# Designing an antibody Fv against PuuR

The target is PuuR, a helix-turn-helix transcriptional regulator from Eubacterium, or possibly one domain of it.

Target sequence: MNNNFVLKKLYDLCNINNFSTYRLSQESGVPLTTISSLYKNDSYPSIPTLVKLCSAFNITLSDFFTSAKSPEQITEDDLILLNYYHSLTPAQKKYLFTYISGLISDTDLS

Starting binder: VH: DVQLQESGPSLVKPSQTLSLTCSVTGDSIESNGWSWIRKFPGNRLEYMGFVSSNGNTLYNPSLKSRISITRDTSKNQYYLDLNSVTTEDTATYYCANDMPEYWGQGTLVTVSA VL: DIVLTQSPATLSVTPGNSVSLSCRASQSVAFHLHWYQQKSHESPRLLIKYASTLESGIPSRFSGSGSGTDFTLSINSVETEDFGMYFCQQDLYNHATFGGGTKLEIK

Computed backbone of the complex, before any changes:
């Protein structure tokens, strides 16, 4: 594996989004020959070029370099729970956390 | 699910233009890139060209003088025009999305006098 | 153009055995190498993207490896539905090119 973390991140973004190199080139406005030269030479793109590549994925340069673990995966059930939580008063939220603590401690959950 | 379906003539005479339509369901033409790929007798695949979500095209250089890929977003269709065909253009023609991960069923086009 | 050379051209295997299919590029394509399966009378199906990432819905007995010029598709414990043609494809340079294919057939 090469040590170029910028090209690896770019590879990961293409893979996750099912982008061909053609689509990356056309969506970013970066010429295909420029992209292929980066991989051929194991080189870092200029900052302006990287900003263009990021725009193809609707992310900022900051997002590109962030290894943030936003919630690993939010399920539909998670969203439903969050919506209920946000509609509660502060007193109700306090009761909810007490109830949840009790459920976690209680072996009679089924 | 994304589905692609080729339509057009199965027989074209030499020197004419081969014109094919790909009808797309389950995705908007504007939300992806779209390609044409052909398979010759003897199982050789050739990537012909691509139209991006922005309407920009990239063509195989060997076909660049003869190929045109266009789209009609109101019909959710995209098209292949291949000019001045010869018997060497006899192949099964596939439409496909970017990558490609979704392929049409393919349509055999025979070029003969 | 980038030439992708697949070997062997035909591979005969008894179901239950494992196989490896080779794809060699004329120059480095880094990780931009994808694998497709095509069974008789069907359209190609994407198996592996970017050398080693299994496409959604593809059985885990399929795997890909390699980078640069040398790539391998492996099928662990071949099943009867796996027989057919296998193609590699690169999309890093100029225009996408396909390998000549490997036919996987019953021994």
């Amino acid at each position: 594996m090469n040590n170029n973390f910028v090209l690896k991140k770019l590879y990961d973004l293409c893979n996750i989004n099912n982008f061909s190199t053609y689509r990356l080139s056309q969506e970013s406005g970066v010429p295909l020959t420029t992209i292929s030269s980066l991989y051929k030479n194991d080189s870092y793109p200029s900052i302006p070029t990287l900003v263009k590549l990021c725009s193809a994925f609707n992310i900022t340069l900051s997002d590109f370099f962030t290894s943030a673990k936003s919630p690993e995966q939010i399920t539909e059930d998670d969203l439903i729970l969050l919506n209920y939580y946000h509609s509660l008063t502060p007193a109700q939220k306090k009761y909810l956390f007490t109830y949840i603590s009790g459920l976690i401690s209680d072996t009679d959950l089924s | 699910d994304v589905q692609l379906q080729e339509s057009g003539p199965s027989l074209v005479k030499p020197s004419q233009t081969l014109s094919l339509t790909c009808s797309v369901t389950g995705d908007s033409i504007e939300s992806n890139g779209w390609s044409w790929i052909r398979k010759f007798p003897g199982n050789r695949l050739e990537y012909m060209g691509f139209v991006s979500s922005n309407g920009n095209t990239l063509y195989n250089p060997s076909l660049k003088s003869r190929i045109s890929i266009t789209r009609d977003t109101s019909k959710n269709q995209y098209y292949l025009d291949l000019n001045s065909v010869t018997t060497e253009d006899t192949a099964t023609y596939y439409c496909a999305n970017d990558m490609p991960e979704y392929w049409g069923q393919g349509t055999l086009v025979t070029v003969s006098a | 153009d980038i030439v992708l050379t697949q070997s062997p051209a035909t591979l005969s295997v008894t179901p239950g055995n494992s196989v490896s299919l080779s794809c060699r590029a004329s120059q480095s394509v880094a990780f931009h190498l994808h694998w497709y399966q095509q069974k008789s009378h069907e359209s190609p199906r994407l198996l592996i993207k970017y050398a080693s990432t299994l496409e959604s819905g593809i059985p885990s007995r399929f795997s890909g490896s390699g980078s640069g010029t040398d790539f391998t598709l492996s099928i662990n414990s071949v099943e009867t539905e796996d027989f057919g043609m296998y193609f590699c494809q690169q999309d890093l340079y100029n225009h996408a090119t396909f390998g000549g294919g490997t036919k996987l057939e019953i021994k």

The site comprises target Y11, C14, N15, T21, Y22, R23, Q26, E27, L32, S36, Y39 and K40 in helices, plus M1, N18, F19 and S20 in loops. Numbering is sequential along each chain, without antibody-specific conventions.

Every structure and binding effect here is computed rather than measured. Each mutant is made from and compared with the incumbent, the best design so far.

## 1. Light-chain Y93->G + A96->P

In CDR-L3, Y93 packs against target S36, and A96's backbone hydrogen-bonds to target Y22. Is this mutant worth pursuing for binding?

Result: Yes, it is predicted to bind better and becomes the incumbent. Light-chain P96 rests against target Y22, which also hydrogen-bonds to the light-chain G93 and L92 backbones but loses heavy-chain Y47. Light-chain Q27 gains a hydrogen bond to target K40. Flexible glycine and rigid proline may together fit the loop around Y22.

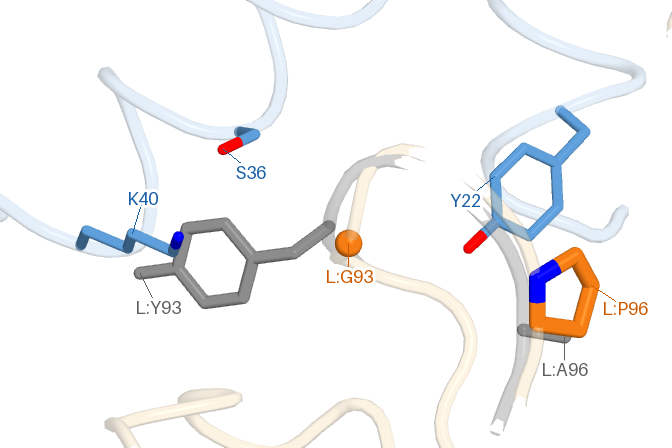
Light-chain Y93->G + A96->P near target Y22, S36 and K40, with old side chains gray, new ones orange and target residues blue. These views use one predicted model apiece and draw its polar contacts as dashes; the text goes by what most predictions agree on, which may be fewer bonds.

## 2. Heavy-chain N54->L + light-chain F31->Y + D91->E

Heavy-chain N54 grazes target Q26 and E27. Light-chain F31 packs against target M1 and Y11, while light-chain D91 hydrogen-bonds to target T21 and contacts Y22. Would the complex be more or less stable?

Result: About equally stable in the model, so the incumbent stays. L54 remains peripheral and Y31 keeps the aromatic contacts. The longer E91 retains the T21 bonds and reaches target S20, so the chemistry is largely conserved.

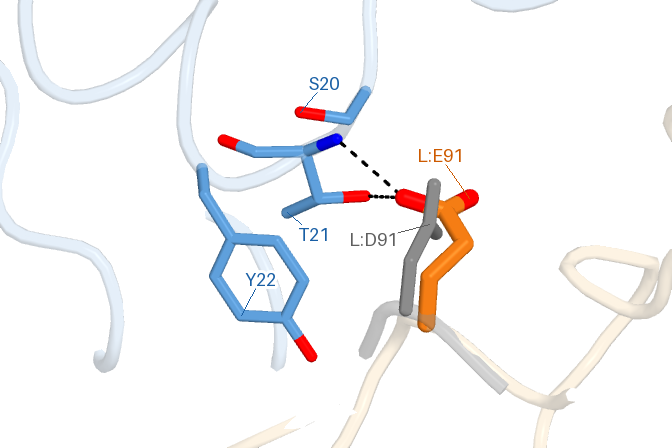
Light-chain D91->E beside target S20, T21 and Y22.

## 3. Heavy-chain I29->V + M99->T

I29 has no steady target contact; M99, in CDR-H3, packs against target N18. In the model, does this pair tighten or loosen the complex?

Result: It loosens it greatly, leaving no reliable pose. Shortening both side chains may cost packing at N18 and within the antibody.

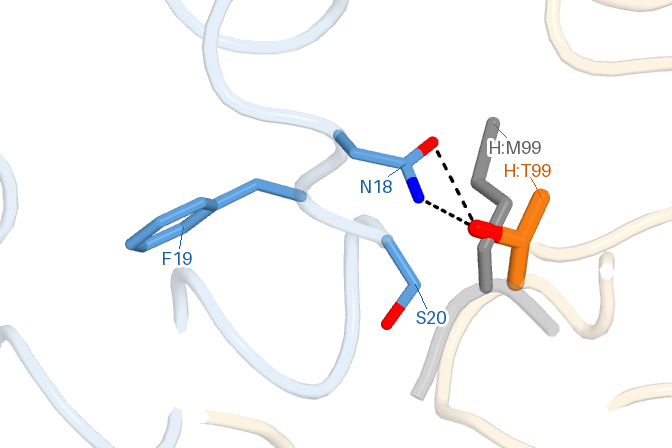
Heavy-chain M99->T near target N18, F19 and S20.

## 4. Heavy-chain M99->T + light-chain F31->Y + D91->E

Heavy-chain M99 touches target N18; light-chain F31 meets target M1 and Y11, and D91 meets T21 and Y22. Does predicted binding go up, down or stay flat?

Result: Down. T99 trades packing for a hydrogen bond to N18's backbone, and Y31 loses Y11. The light-chain pair is tolerated in mutant 2, so suspicion falls on losing methionine's long, pliable side chain.

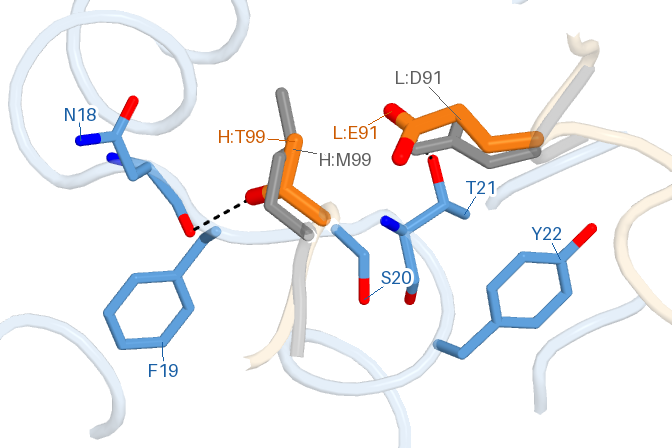
Light-chain D91->E and heavy-chain M99->T along target N18 to Y22.

## 5. Heavy-chain S53->E + N54->Y + M99->K

S53 hydrogen-bonds to target E27, N54 skirts target Q26 and E27, and M99 lies against target N18. Should this count as a gain-of-binding mutant?

Result: No, it is predicted to lose binding heavily, and its placement is uncertain. Repulsion between the new glutamate and E27 is one possible cause.

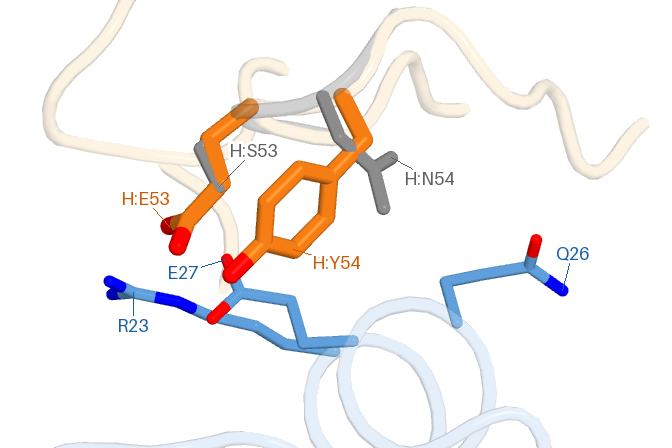
Heavy-chain S53->E + N54->Y overlaid on the incumbent's pose, near target R23, Q26 and E27.

## 6. Heavy-chain S31->G + G33->N

Both CDR-H1 residues only brush target R23. True or false: this pair weakens binding.

Result: True, sharply so in the prediction, with no dependable pose. Such faint contacts do not explain the loss; the loop's shape may change.

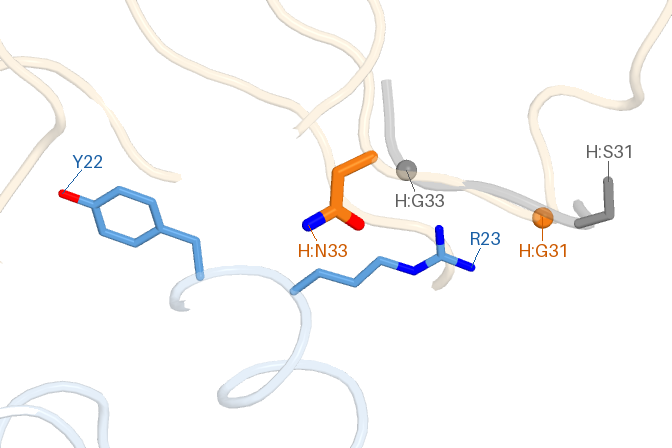
Heavy-chain S31->G + G33->N near target Y22 and R23.

## 7. Light-chain F31->S + K49->L + Y50->H

F31 covers target M1 and Y11. Framework K49 hydrogen-bonds to target N15 and N18. Y50, in CDR-L2, lies along target Y11, C14 and N15 and bonds to F19's backbone. Is this mutant worth pursuing?

Result: No, predicted binding is far worse, and no convincing complex forms. Losing two large aromatics and lysine's hydrogen bonds probably undermines this patch.

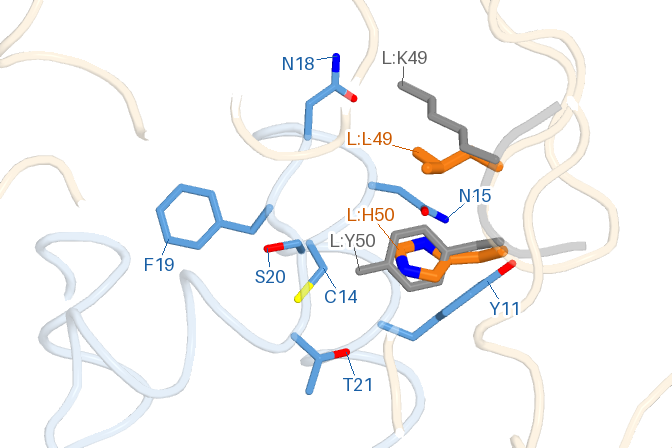
Light-chain K49->L + Y50->H near target Y11, C14, N15, N18 and F19.

## 8. Heavy-chain D98->L + light-chain G93->V + P96->V

Heavy-chain D98 hydrogen-bonds to target S20 and packs against R23; light-chain G93 and P96 hold target Y22. Would the complex gain or lose stability?

Result: It is predicted to be much less stable, with its pose unresolved. Leucine cannot reproduce aspartate's side-chain hydrogen bonds, and the valines may distort CDR-L3.

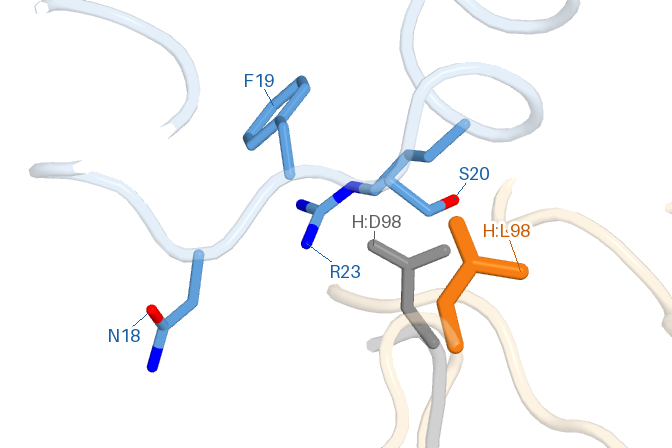
Heavy-chain D98->L overlaid on the incumbent's pose, near target S20 and R23.

## 9. Heavy-chain S31->T + G33->W + light-chain D91->S

Heavy-chain S31 and G33 graze target R23; light-chain D91 engages target T21 and Y22. Does the modelled complex tighten or loosen?

Result: It loosens greatly. T31 stays marginal, W33 spreads across target Y22, R23, Q26 and E27, and heavy-chain D98 gains a salt bridge to R23. However, heavy-chain F50 and L58 lose packing, and S91 holds T21 only through its backbone. Tryptophan may crowd its neighbours, while serine seems too short.

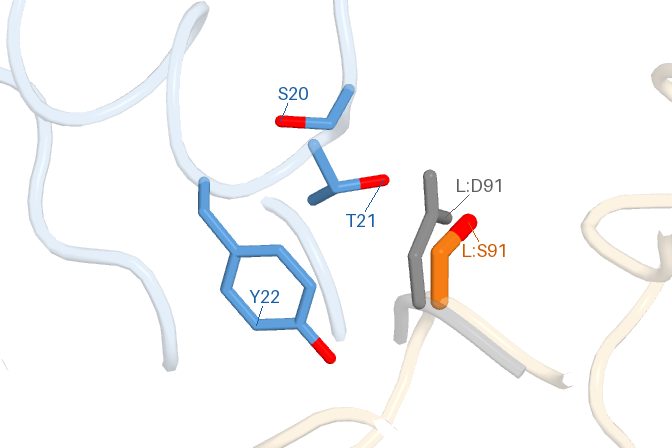
Light-chain D91->S beside target S20, T21 and Y22.

## 10. Light-chain A30->L + F31->S + L92->N

A30 brushes target Y39, and F31 covers target M1 and Y11. L92 packs against target S36, Y39 and K40, its backbone bonding to Y22. Up, down or flat for predicted binding?

Result: Far down. L30 gains packing on Y39, but S31 loses M1 and N92 makes only faint contact. Light-chain G93 and Q27 also lose their hydrogen bonds. Polar replacements probably cover these surfaces poorly.

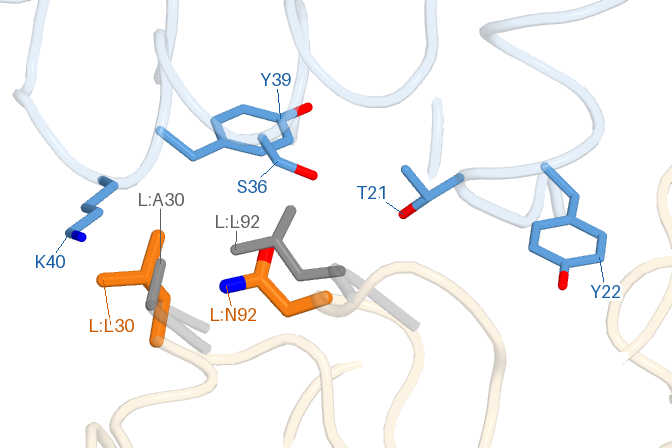
Light-chain A30->L + L92->N near target Y22, S36, Y39 and K40.

## 11. Light-chain H32->Y + H95->I

H32 hydrogen-bonds to target T21 and packs against Y39; H95 hardly meets target Y22. Is this a gain-of-binding mutant?

Result: No, the predicted loss is large. Y32 bonds to Y39 and I95's backbone to Y22, but the side-chain hydrogen bonds from light-chain positions 32 and 91 to T21 disappear. The larger ring may disrupt that polar network.

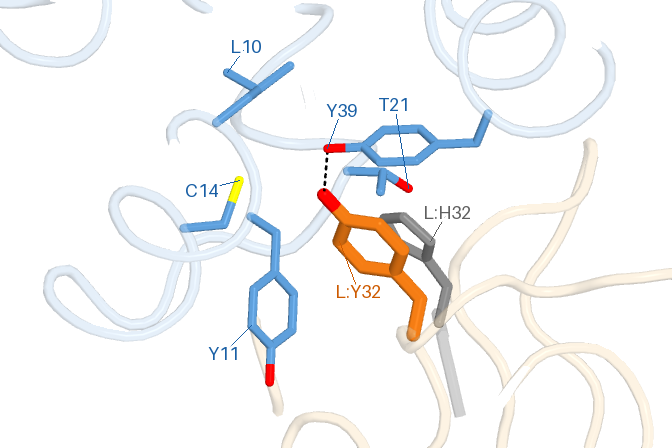
Light-chain H32->Y near target Y11, T21 and Y39.

## 12. Heavy-chain N32->S + D98->N + light-chain L92->A

Heavy-chain N32 and D98 hydrogen-bond to target R23 and S20, respectively; light-chain L92 spans target S36, Y39 and K40. True or false: binding weakens.

Result: True, it is predicted to become far weaker, with no trustworthy pose. Two side chains shrink and a negative charge near R23 vanishes; any of these could matter.

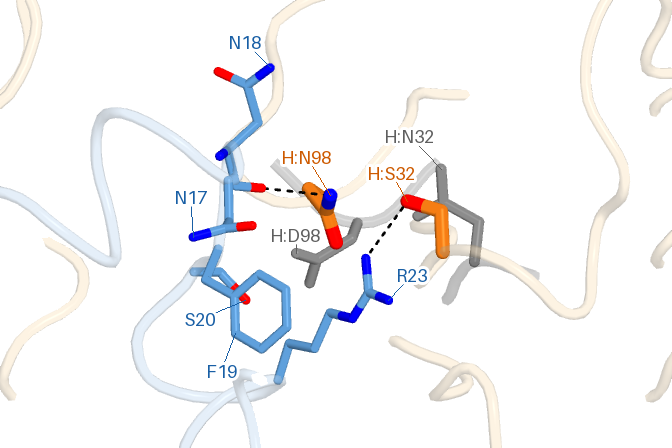
Heavy-chain N32->S + D98->N near target S20 and R23.

## 13. Heavy-chain S52->E + T57->P + light-chain S28->G

Heavy-chain S52 and T57 skim target Q26, and light-chain S28 skims target K40. Is this mutant worth pursuing?

Result: No, it is expected to bind far worse and cannot be reliably placed. The contacts offer little explanation, though proline could bend CDR-H2.

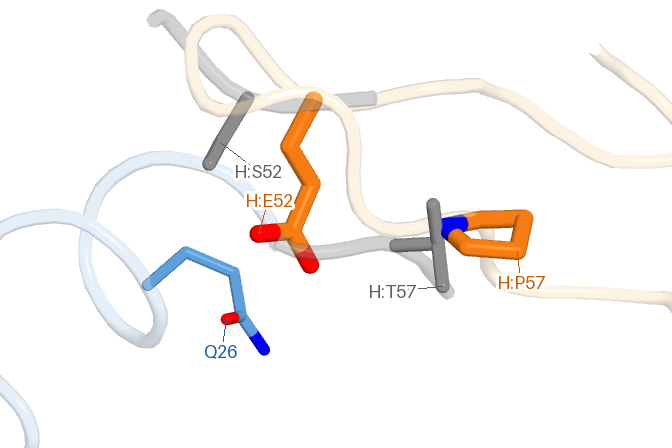
Heavy-chain S52->E + T57->P near target Q26.

## 14. Heavy-chain N54->R + light-chain G93->Y

Heavy-chain N54 borders target Q26 and E27; light-chain G93's backbone bonds to target Y22. Would the complex be more or less stable?

Result: Less stable in the model, although R54 forms a salt bridge with E27. Y93 returns to target S36, and Y22 loses its bonds to the light-chain 92 and 93 backbones. This partial reversal of mutant 1 suggests that glycine matters, without isolating it.

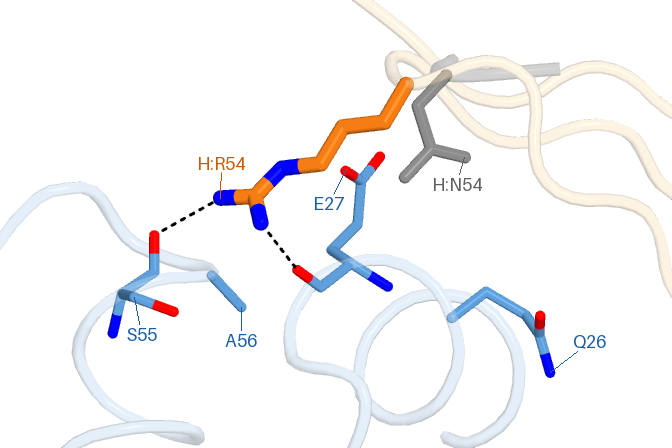
Heavy-chain N54->R near target Q26, E27 and S55.

## 15. Light-chain F31->Y + D91->E + N94->T

F31 packs against target M1 and Y11, D91 engages target T21 and Y22, and N94 grazes target Y22 and L32. Does the modelled complex tighten or loosen?

Result: It tightens, making this the incumbent. Y31 keeps both contacts, E91 adds target S20, and T94 remains marginal. Since the first two mutations bring no gain in mutant 2, threonine may help shape the loop, but that mutant also alters heavy-chain N54, so the cause stays open.

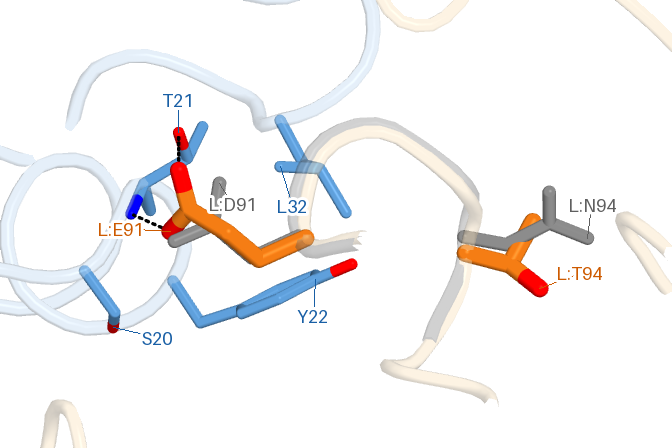
Light-chain D91->E + N94->T near target S20, T21, Y22 and L32.

## 16. Light-chain T53->Q + E91->L + P96->W

T53 hydrogen-bonds to target N15, E91 bonds to target T21, and P96 rests against target Y22. Up, down or flat for predicted binding?

Result: Far down, with no credible pose. Leucine lacks glutamate's hydrogen-bond acceptors, and tryptophan may overfill the space beside Y22.

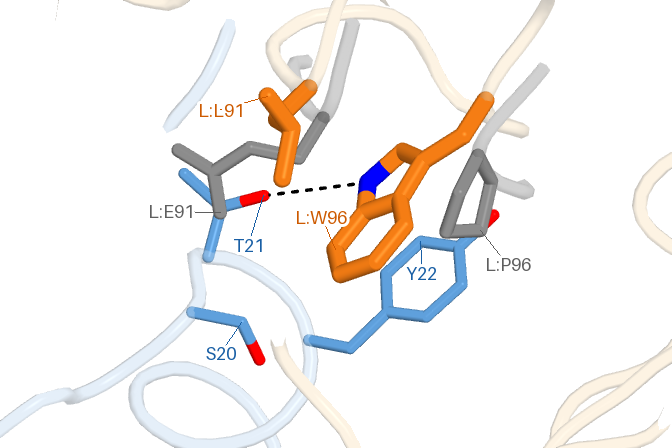
Light-chain E91->L + P96->W near target S20, T21 and Y22.

## The resulting design

Mutant 15 is the overall best, carrying light-chain F31->Y + D91->E + Y93->G + N94->T + A96->P. It is predicted to bind far better than the start, with moderate confidence in the interface.

Final binder: VH: DVQLQESGPSLVKPSQTLSLTCSVTGDSIESNGWSWIRKFPGNRLEYMGFVSSNGNTLYNPSLKSRISITRDTSKNQYYLDLNSVTTEDTATYYCANDMPEYWGQGTLVTVSA VL: DIVLTQSPATLSVTPGNSVSLSCRASQSVAYHLHWYQQKSHESPRLLIKYASTLESGIPSRFSGSGSGTDFTLSINSVETEDFGMYFCQQELGTHPTFGGGTKLEIK

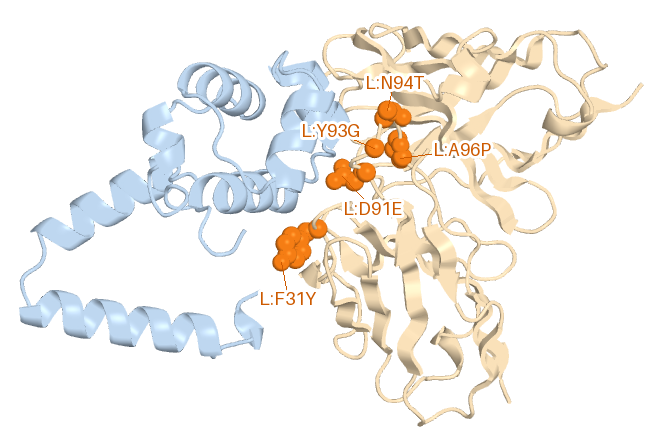
The final complex, with the target pale blue, the binder pale orange and changed side chains as orange spheres.

## What this target wants

The predictions favor polar partners for target S20, T21 and R23: heavy-chain D98 and N32, light-chain H32, and an acid at light-chain 91. Around target Y22, they favor light-chain G93 and P96, with marginal T94 alongside and packing from heavy-chain F50 and L58.

They also favor light-chain aromatics at 31 and 50 over target Y11, light-chain L92 against target Y39, and heavy-chain M99 against target N18. Light-chain K49 and T53 supply hydrogen bonds to target N15.

With the caveat that every mutation is tested in combination, the predictions argue against removing those acids, shrinking the packing residues, enlarging heavy-chain G33, or putting negative charge near target E27. A new contact is unlikely to pay if the network around target T21 and Y22 is lost.